Designing a nanobody against a Legionella winged helix domain

The target was a winged helix-turn-helix domain-containing protein from Legionella, possibly just one domain of it.

Target sequence: MKKKNSPDSLGNPPKNSQGYSNLKPNQRARILKAFKINPRLSTFTLRKMGIVSPAPRIGELREFHEIDTEWTDEADENGVMHHIALYVYYGKKSDLEGN

Starting nanobody, numbered sequentially along the chain: EVQLQASGGGLVQAGGSLRLSCAASRSLSSFKLDGWYRQAPGKQRELVASIASRGYKIYPDSVKGRFAISRDNAENTVYLQMNSLKPEDTAVYYCNTFASGGRDFWGQGTQVTVSS

Computed backbone of the complex, before any changes:
């Protein structure tokens, strides 16, 4: 997989992002964009956005971003309650470390 | 138990300003996020601003540059300064505090109406 779609350390989107691809760099960019709309994203919300495996993508984002995990109860589309991860966004690590 | 009291809404002309306040009944040492949300009739509730315990602020593009969130820790109060208001900003505005352990506190809404 090419690295062209990875965000840089300043959070800029890759120059080749088209918004229709489900490659891992595009998934990470979509998660970051979604955090700018809602700082709390559950596993179910991320999956509805096309992020098939949210935990690995969040783990990758944690290299440069401060993201916490809480646990919440959320019903699936059939009304069944699940105890799932809720990801909470605190910003880029470079911004939080006092620069 | 923490109670949040939102205030400061009202009727304002397009281009005008309002400042919303959200006072908490006591401090929350374990809070993670304070935020303002809005809901217009027939629409889903949406975030308009948040401020994390570590100071990071989030604004959706629709309000960025016009709205500013701030917090006064001594008064346990979160503010939303709304400038350059547009008719599409008309909604009930709710404040929210999210704390450790998945605890989620909501204030009662305050109506903001922006006339053209």
């Amino acid at each position: 997989m090419k690295k062209k779609n990875s965000p840089d350390s300043l959070g800029n989107p890759p120059k080749n992002s088209q918004g229709y691809s489900n490659l891992k760099p595009n998934q990470r960019a979509r998660i970051l964009k979604a955090f700018k709309i809602n700082p709390r994203l559950s596993t179910f919300t991320l999956r509805k956005m096309g992020i098939v495996s949210p935990a690995p993508r969040i783990g990758e984002l944690r290299e440069f971003h401060e993201i916490d995990t809480e646990w919440t109860d959320e019903a699936d589309e059939n009304g069944v309650m699940h105890h799932i991860a809720l990801y909470v966004y605190y910003g880029k690590k470079s911004d939080l470390e006092g620069n | 138990e923490v109670q949040l009291q939102a205030s400061g809404g009202g009727l304002v002309q397009a281009g005008g300003s309002l400042r919303l306040s959200c006072a908490a009944s006591r401090s929350l040492s374990s809070f993670k996020l304070d935020g303002w949300y809005r809901q217009a009739p027939g629409k889903q509730r949406e975030l308009v601003a948040s401020i994390a315990s570590r100071g990071y602020k989030i604004y959706p593009d629709s309000v960025k540059g016009r709205f500013a969130i701030s917090r006064d820790n001594a008064e346990n109060t979160v503010y939303l300064q709304m400038n350059s208001l547009k008719p599409e900003d008309t909604a009930v505005y709710y404040c929210n505090t999210f704390a450790s352990g998945g605890r989620d506190f909501w204030g009662q809404g305050t109506q903001v109406t922006v006339s053209s």

All structures and binding outcomes here were predicted by computer, and none was measured in an experiment.

The first trial was Tyr56Gly + Phe98Tyr. Tyr56 in CDR2 lay against the target's Tyr89, Tyr90 and Gly91, and Phe98 in CDR3 against its Arg40, Glu70 and Leu86. The pair was predicted to boost binding and became the template, the design on which further substitutions were made. Gly56 only grazed the target, while Tyr98 stayed against Arg40 and added a hydrogen bond to Glu70. That bond may have helped offset hydrogen bonds lost elsewhere, though this trial could not separate the two substitutions.

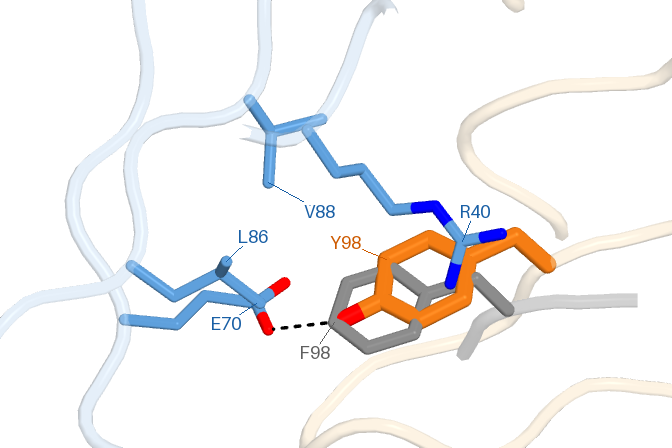
Phe98Tyr beside the target's Arg40, Glu70, Leu86 and Val88, with the old side chain gray, the new one orange and target residues blue. In every panel, a dashed line is a polar contact in that particular model; some don't hold up in repeat predictions, and the text doesn't count them.

Ile58Leu changed a CDR2 residue resting on the target's Lys36 and Tyr89. It came out behind in the prediction and was dropped. Leucine touched the same residues, so the contacts did not explain the loss.

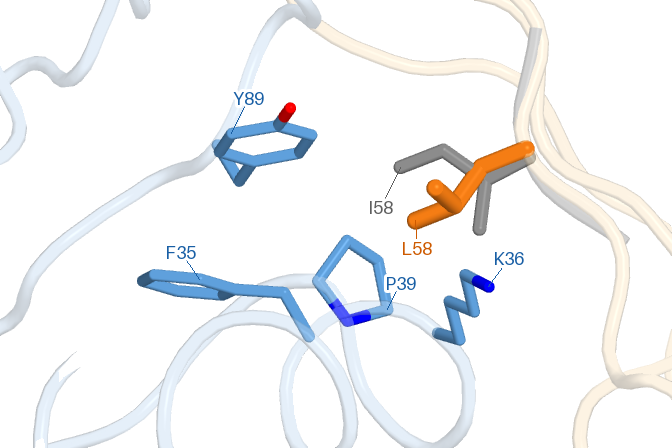
Ile58Leu with the target's Phe35, Lys36, Pro39 and Tyr89.

Next came Leu33Ile + Asp104Gly. Leu33 in CDR1 nestled among the target's Pro39, Arg40, Val88 and Tyr90, and Asp104 in CDR3 formed a salt bridge with that arginine. Predicted binding diminished sharply, and the nanobody could not be placed reliably. The missing charge, the altered branching at position 33, or both could have been responsible.

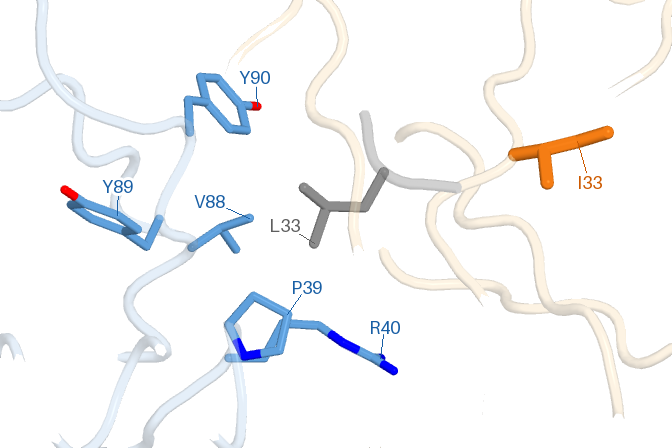
Leu33Ile, overlaid on the earlier design's pose, with the target's Pro39, Arg40, Val88 and Tyr90.

Tyr98Trp enlarged the ring that leaned on the target's Arg40 and hydrogen-bonded to its Glu70. The variant came out behind in the prediction. Tryptophan also reached the target's Leu86 and Val88 but lost the hydrogen bond, suggesting that extra nonpolar contact was a poor exchange for it.

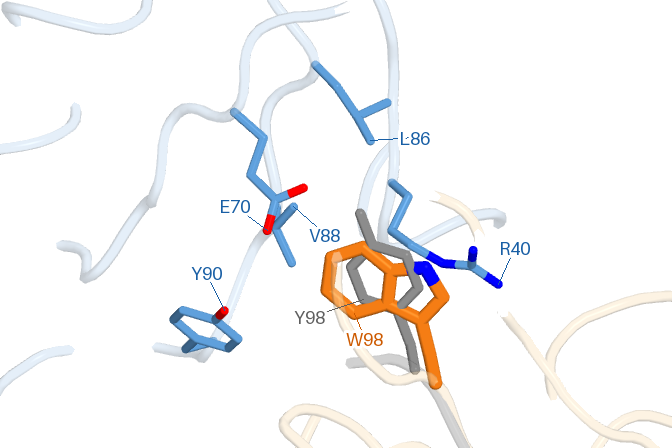
Tyr98Trp with the target's Arg40, Glu70, Leu86 and Val88.

Arg54Val replaced a CDR2 residue that, in this template, lay against only the target's Leu96. It was predicted to diminish binding. Valine kept that contact and added the target's Tyr90, but it could not offer a positive charge to the nearby Glu66, which Arg54 had paired with in the starting design.

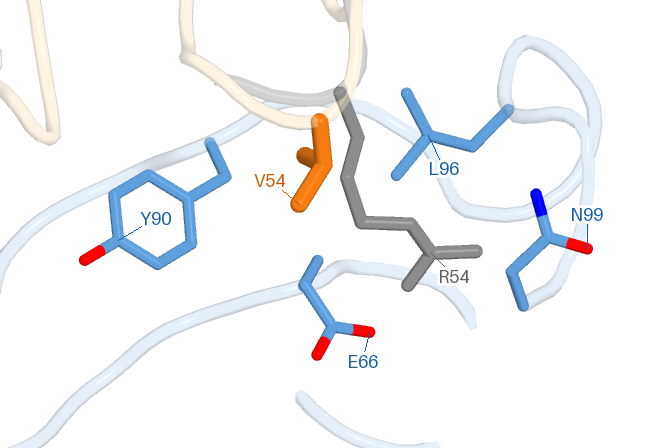
Arg54Val with the target's Glu66, Tyr90 and Leu96.

Lys32Met altered a CDR1 residue that formed salt bridges with the target's Asp68 and Glu70 and lay along its Tyr90. The variant fell far behind in the prediction, with no dependable binding position. Methionine is nearly as long as lysine but neutral, which pointed to charge as the missing ingredient.

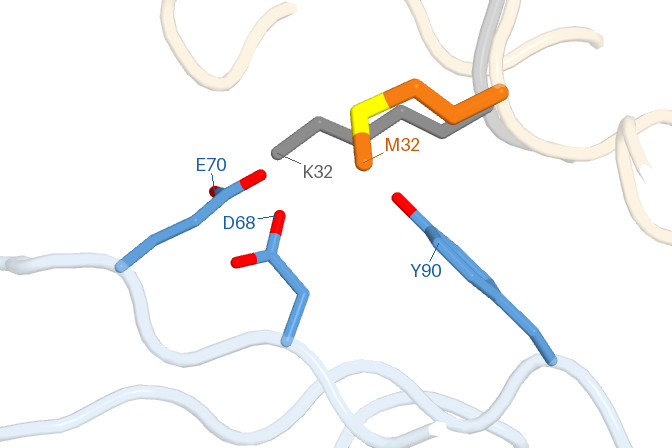
Lys32Met, overlaid on the earlier design's pose, with the target's Asp68, Glu70 and Tyr90.

Arg54Leu returned to the arginine beside the target's Leu96. The substitution was predicted to diminish binding. Leucine touched the target's Glu66, Tyr90 and Leu96, but like valine it was probably a poor neighbor for an acidic side chain.

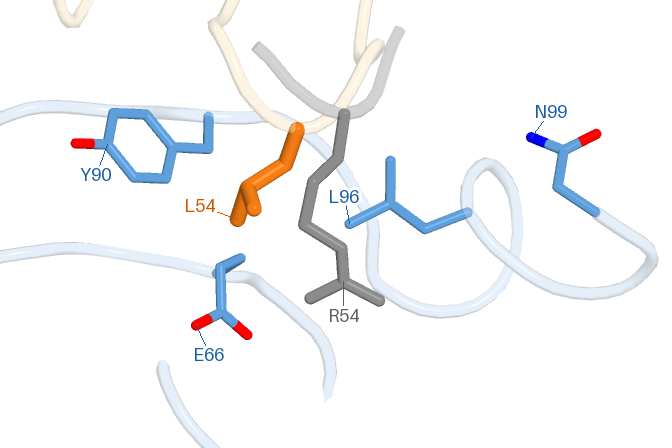
Arg54Leu with the target's Glu66, Tyr90 and Leu96.

Lys32Val put a short, branched residue in place of the lysine bridging the target's Asp68 and Glu70. Predicted binding dropped steeply. Valine touched only the target's Tyr90, and although the binder's Arg54 picked up a salt bridge to Asp68, this apparently could not replace the lysine's.

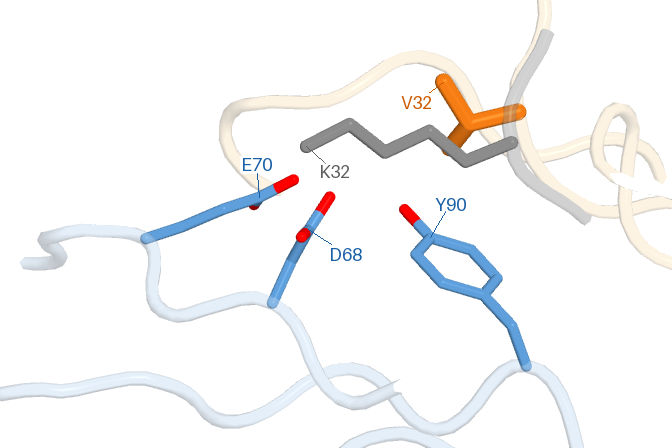
Lys32Val with the target's Asp68, Glu70 and Tyr90.

Ala52Ser + Gly56Phe made two changes in CDR2, where Ala52 sat against the target's Tyr90 and Gly56 brushed its Tyr90 and Leu96. The pair came out far behind in the prediction. Ser52 hydrogen-bonded to the backbone of Tyr90, and Phe56 pressed against Tyr90 and the neighboring Gly91. These added contacts did not explain the decline, though the ring may have crowded the loop or cost it glycine's flexibility.

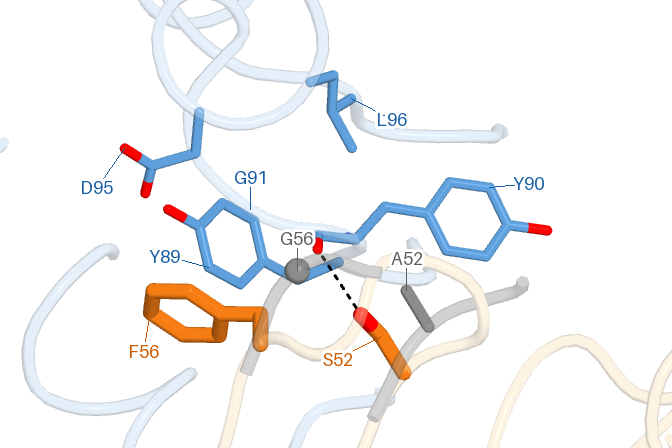
Ala52Ser + Gly56Phe with the target's Tyr89, Tyr90, Gly91 and Leu96.

Gly55Ser changed a CDR2 residue that just skimmed the target's Leu96. It was predicted to diminish binding. Serine made only faint contact with the target's Leu96 and Asn99, so the cause may have lain in the loop itself, since glycine allows backbone angles that other residues resist.

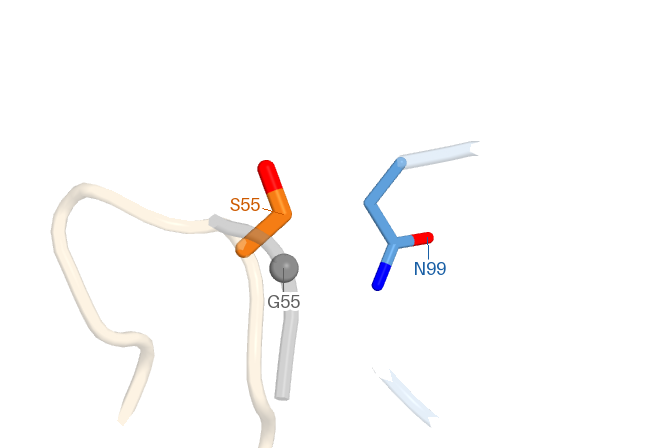
Gly55Ser near the target's Asn99.

Tyr98Phe restored the starting residue, removing the hydroxyl that bonded to the target's Glu70. The reversal came out behind in the prediction. Phenylalanine touched the target's Arg40, Glu70, Leu86 and Val88, while the binder's Leu33 lost contact with Val88. This isolated a benefit of Tyr98, most likely the hydrogen bond that both phenylalanine and tryptophan failed to make.

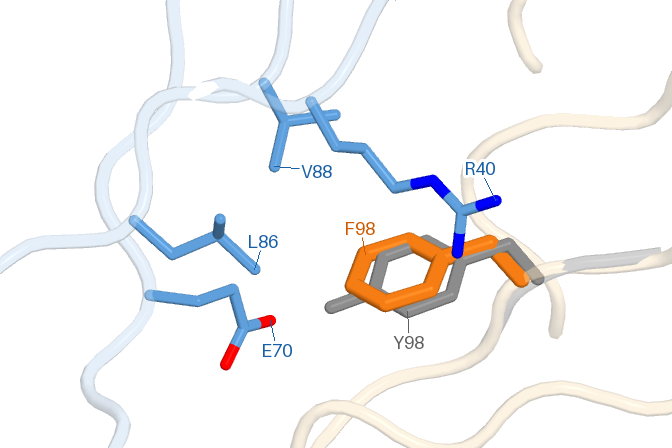
Tyr98Phe with the target's Arg40, Glu70, Leu86 and Val88.

Gly56Thr + Tyr98Gln replaced both the glycine near the target's Tyr90 and Leu96 and the tyrosine against its Arg40 and Glu70. Together they were predicted to diminish binding greatly, and the arrangement of the complex became uncertain. Glutamine can hydrogen-bond but has no ring to lay against arginine, and threonine restricts the backbone, so either could have contributed.

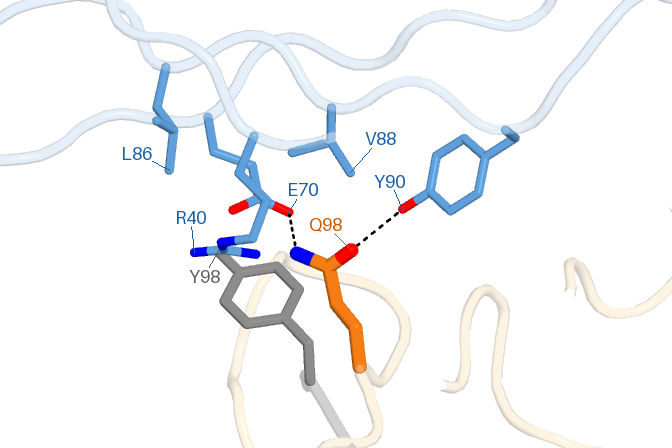
Tyr98Gln with the target's Arg40, Glu70, Leu86 and Val88.

Ala52Ser was then tried alone, at the alanine touching the target's Tyr90. It was predicted to boost binding and was carried into the template. Serine kept that contact and hydrogen-bonded to the backbone of Tyr90, a plausible source of the gain for very little added bulk. The binder's Arg54 also settled against Tyr90, while Leu33 lost touch with it. The result implicated Phe56 in the earlier pair's decline.

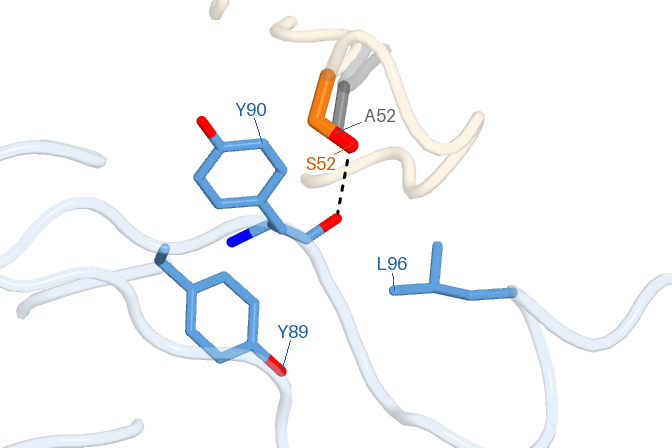
Ala52Ser with the target's Tyr89, Tyr90 and Leu96.

Ile58Leu was repeated on the new template, where the isoleucine contacted the target's Lys36, Pro39 and Tyr89. It came out about level in the prediction and was not kept. Leucine additionally reached the target's Phe35, but the binder's Asp61 lost a salt bridge to Lys36, and the effects may have canceled.

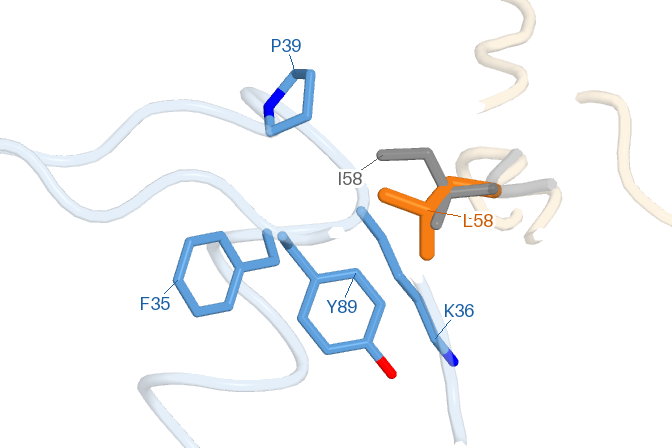
Ile58Leu with the target's Phe35, Lys36, Pro39 and Tyr89.

Lys32Thr + Arg54Tyr changed the lysine paired with the target's Asp68 and Glu70 and the arginine now paired with its Glu66. The variant came out far behind in the prediction and had no trustworthy pose. Leaving this acidic strand without either positive partner was the likely cause, in line with the single substitutions at both positions.

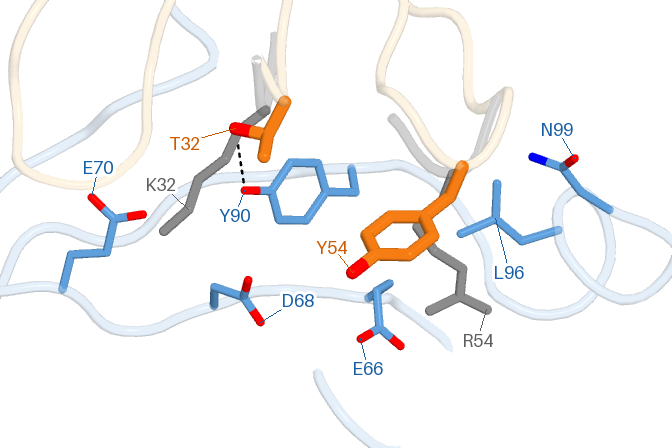
Lys32Thr + Arg54Tyr with the target's Glu66, Asp68, Glu70 and Tyr90.

Tyr59His + Ser100Gly involved a CDR2 residue that grazed the target's Lys36 and a CDR3 residue that grazed its Glu70. Predicted binding was essentially unchanged, and the template stayed as it was. The new residues made similarly faint contacts, suggesting that neither position carried much of the interface.

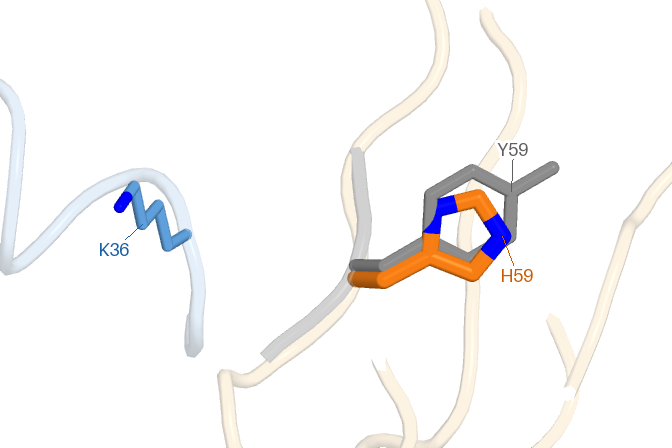
Tyr59His near the target's Lys36.

In Ser52Tyr + Arg54Met, the outgoing serine bonded to the backbone of the target's Tyr90, and the arginine contacted its Glu66, Tyr90 and Leu96. The pair was predicted to diminish binding severely, leaving the nanobody's position unresolved. Tyrosine may have been too large for the serine's space, and methionine could not keep the salt bridge to Glu66, but their effects were not separated.

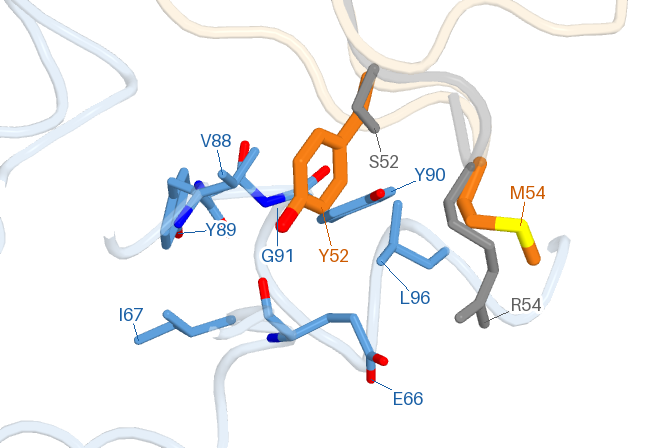
Ser52Tyr + Arg54Met, overlaid on the earlier design's pose, with the target's Glu66, Tyr89, Tyr90 and Leu96.

Asp34Met changed a CDR1 residue with no consistent target contact. It came out ahead in the prediction and joined the template. Methionine had no consistent contact either, so the interface offered no direct explanation. This position often faces inward in nanobodies, where a hydrophobic residue might support the loop bearing Lys32 and Leu33 better than a charged one.

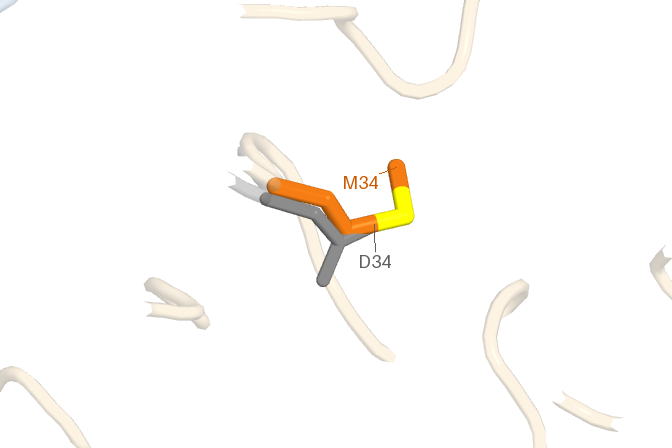
Asp34Met, with no target residue close enough to be drawn.

Leu33Val + Gly56Phe altered the leucine against the target's Pro39, Arg40 and Val88 and the glycine skimming its Tyr90, Gly91 and Leu96. A large loss of binding was predicted. The shorter Val33 reached only Pro39, and Phe56 lay against the target's Tyr89, Tyr90 and Gly91. The binder's Arg54 lost a backbone hydrogen bond to the target's Glu97, and Ile58 lost contact with Tyr89. Thinner packing at position 33 and a disturbed CDR2 may both have played a part.

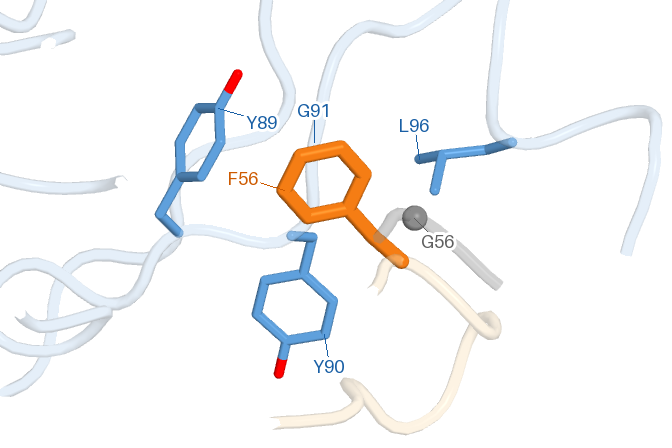
Gly56Phe with the target's Tyr89, Tyr90, Gly91 and Leu96.

The best design overall carried Asp34Met + Ala52Ser + Tyr56Gly + Phe98Tyr. It came out far ahead of the starting nanobody in the prediction, with a confidently modelled interface.

Final sequence: EVQLQASGGGLVQAGGSLRLSCAASRSLSSFKLMGWYRQAPGKQRELVASISSRGGKIYPDSVKGRFAISRDNAENTVYLQMNSLKPEDTAVYYCNTYASGGRDFWGQGTQVTVSS

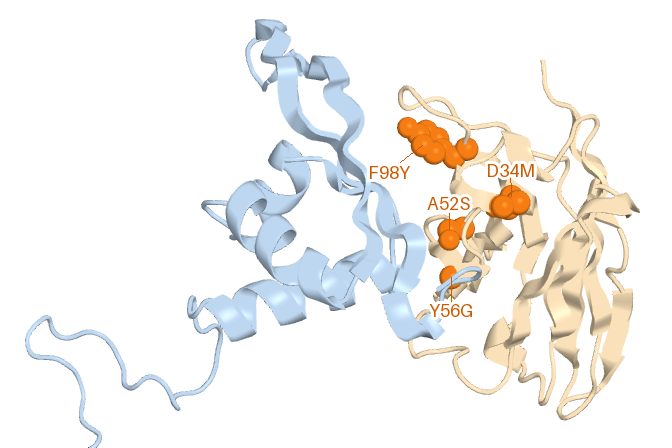
The whole final complex, with the target pale blue, the binder pale orange and side chains that differ from the start as orange spheres.

Against this target, the predictions favored positive charge facing the acidic strand. The binder's Lys32 bridged the target's Asp68 and Glu70, and every variant lacking it fell far behind. Arginine was preferred at binder position 54, facing the target's Glu66. Small hydroxyl additions were also favored: Tyr98 lay against the target's Arg40 while bonding to its Glu70, and Ser52 bonded to the backbone of its Tyr90.

Around these, the modelled interface used the binder's Leu33 against the target's Pro39, Arg40 and Val88, Ile58 against its Lys36, Pro39 and Tyr89, and Asp104 as a partner for its Arg40. Leucine at position 58 was at best equal, and Leu33 and Asp104 were changed only in pairs, so their individual importance remained uncertain. The predictions also favored methionine over aspartate at binder position 34 and glycine at 55 and, less directly, 56. They argued against neutral replacements for Lys32 or Arg54, a bulky ring at 56 and probably 52, and trading a hydrogen bond for more nonpolar contact at 98.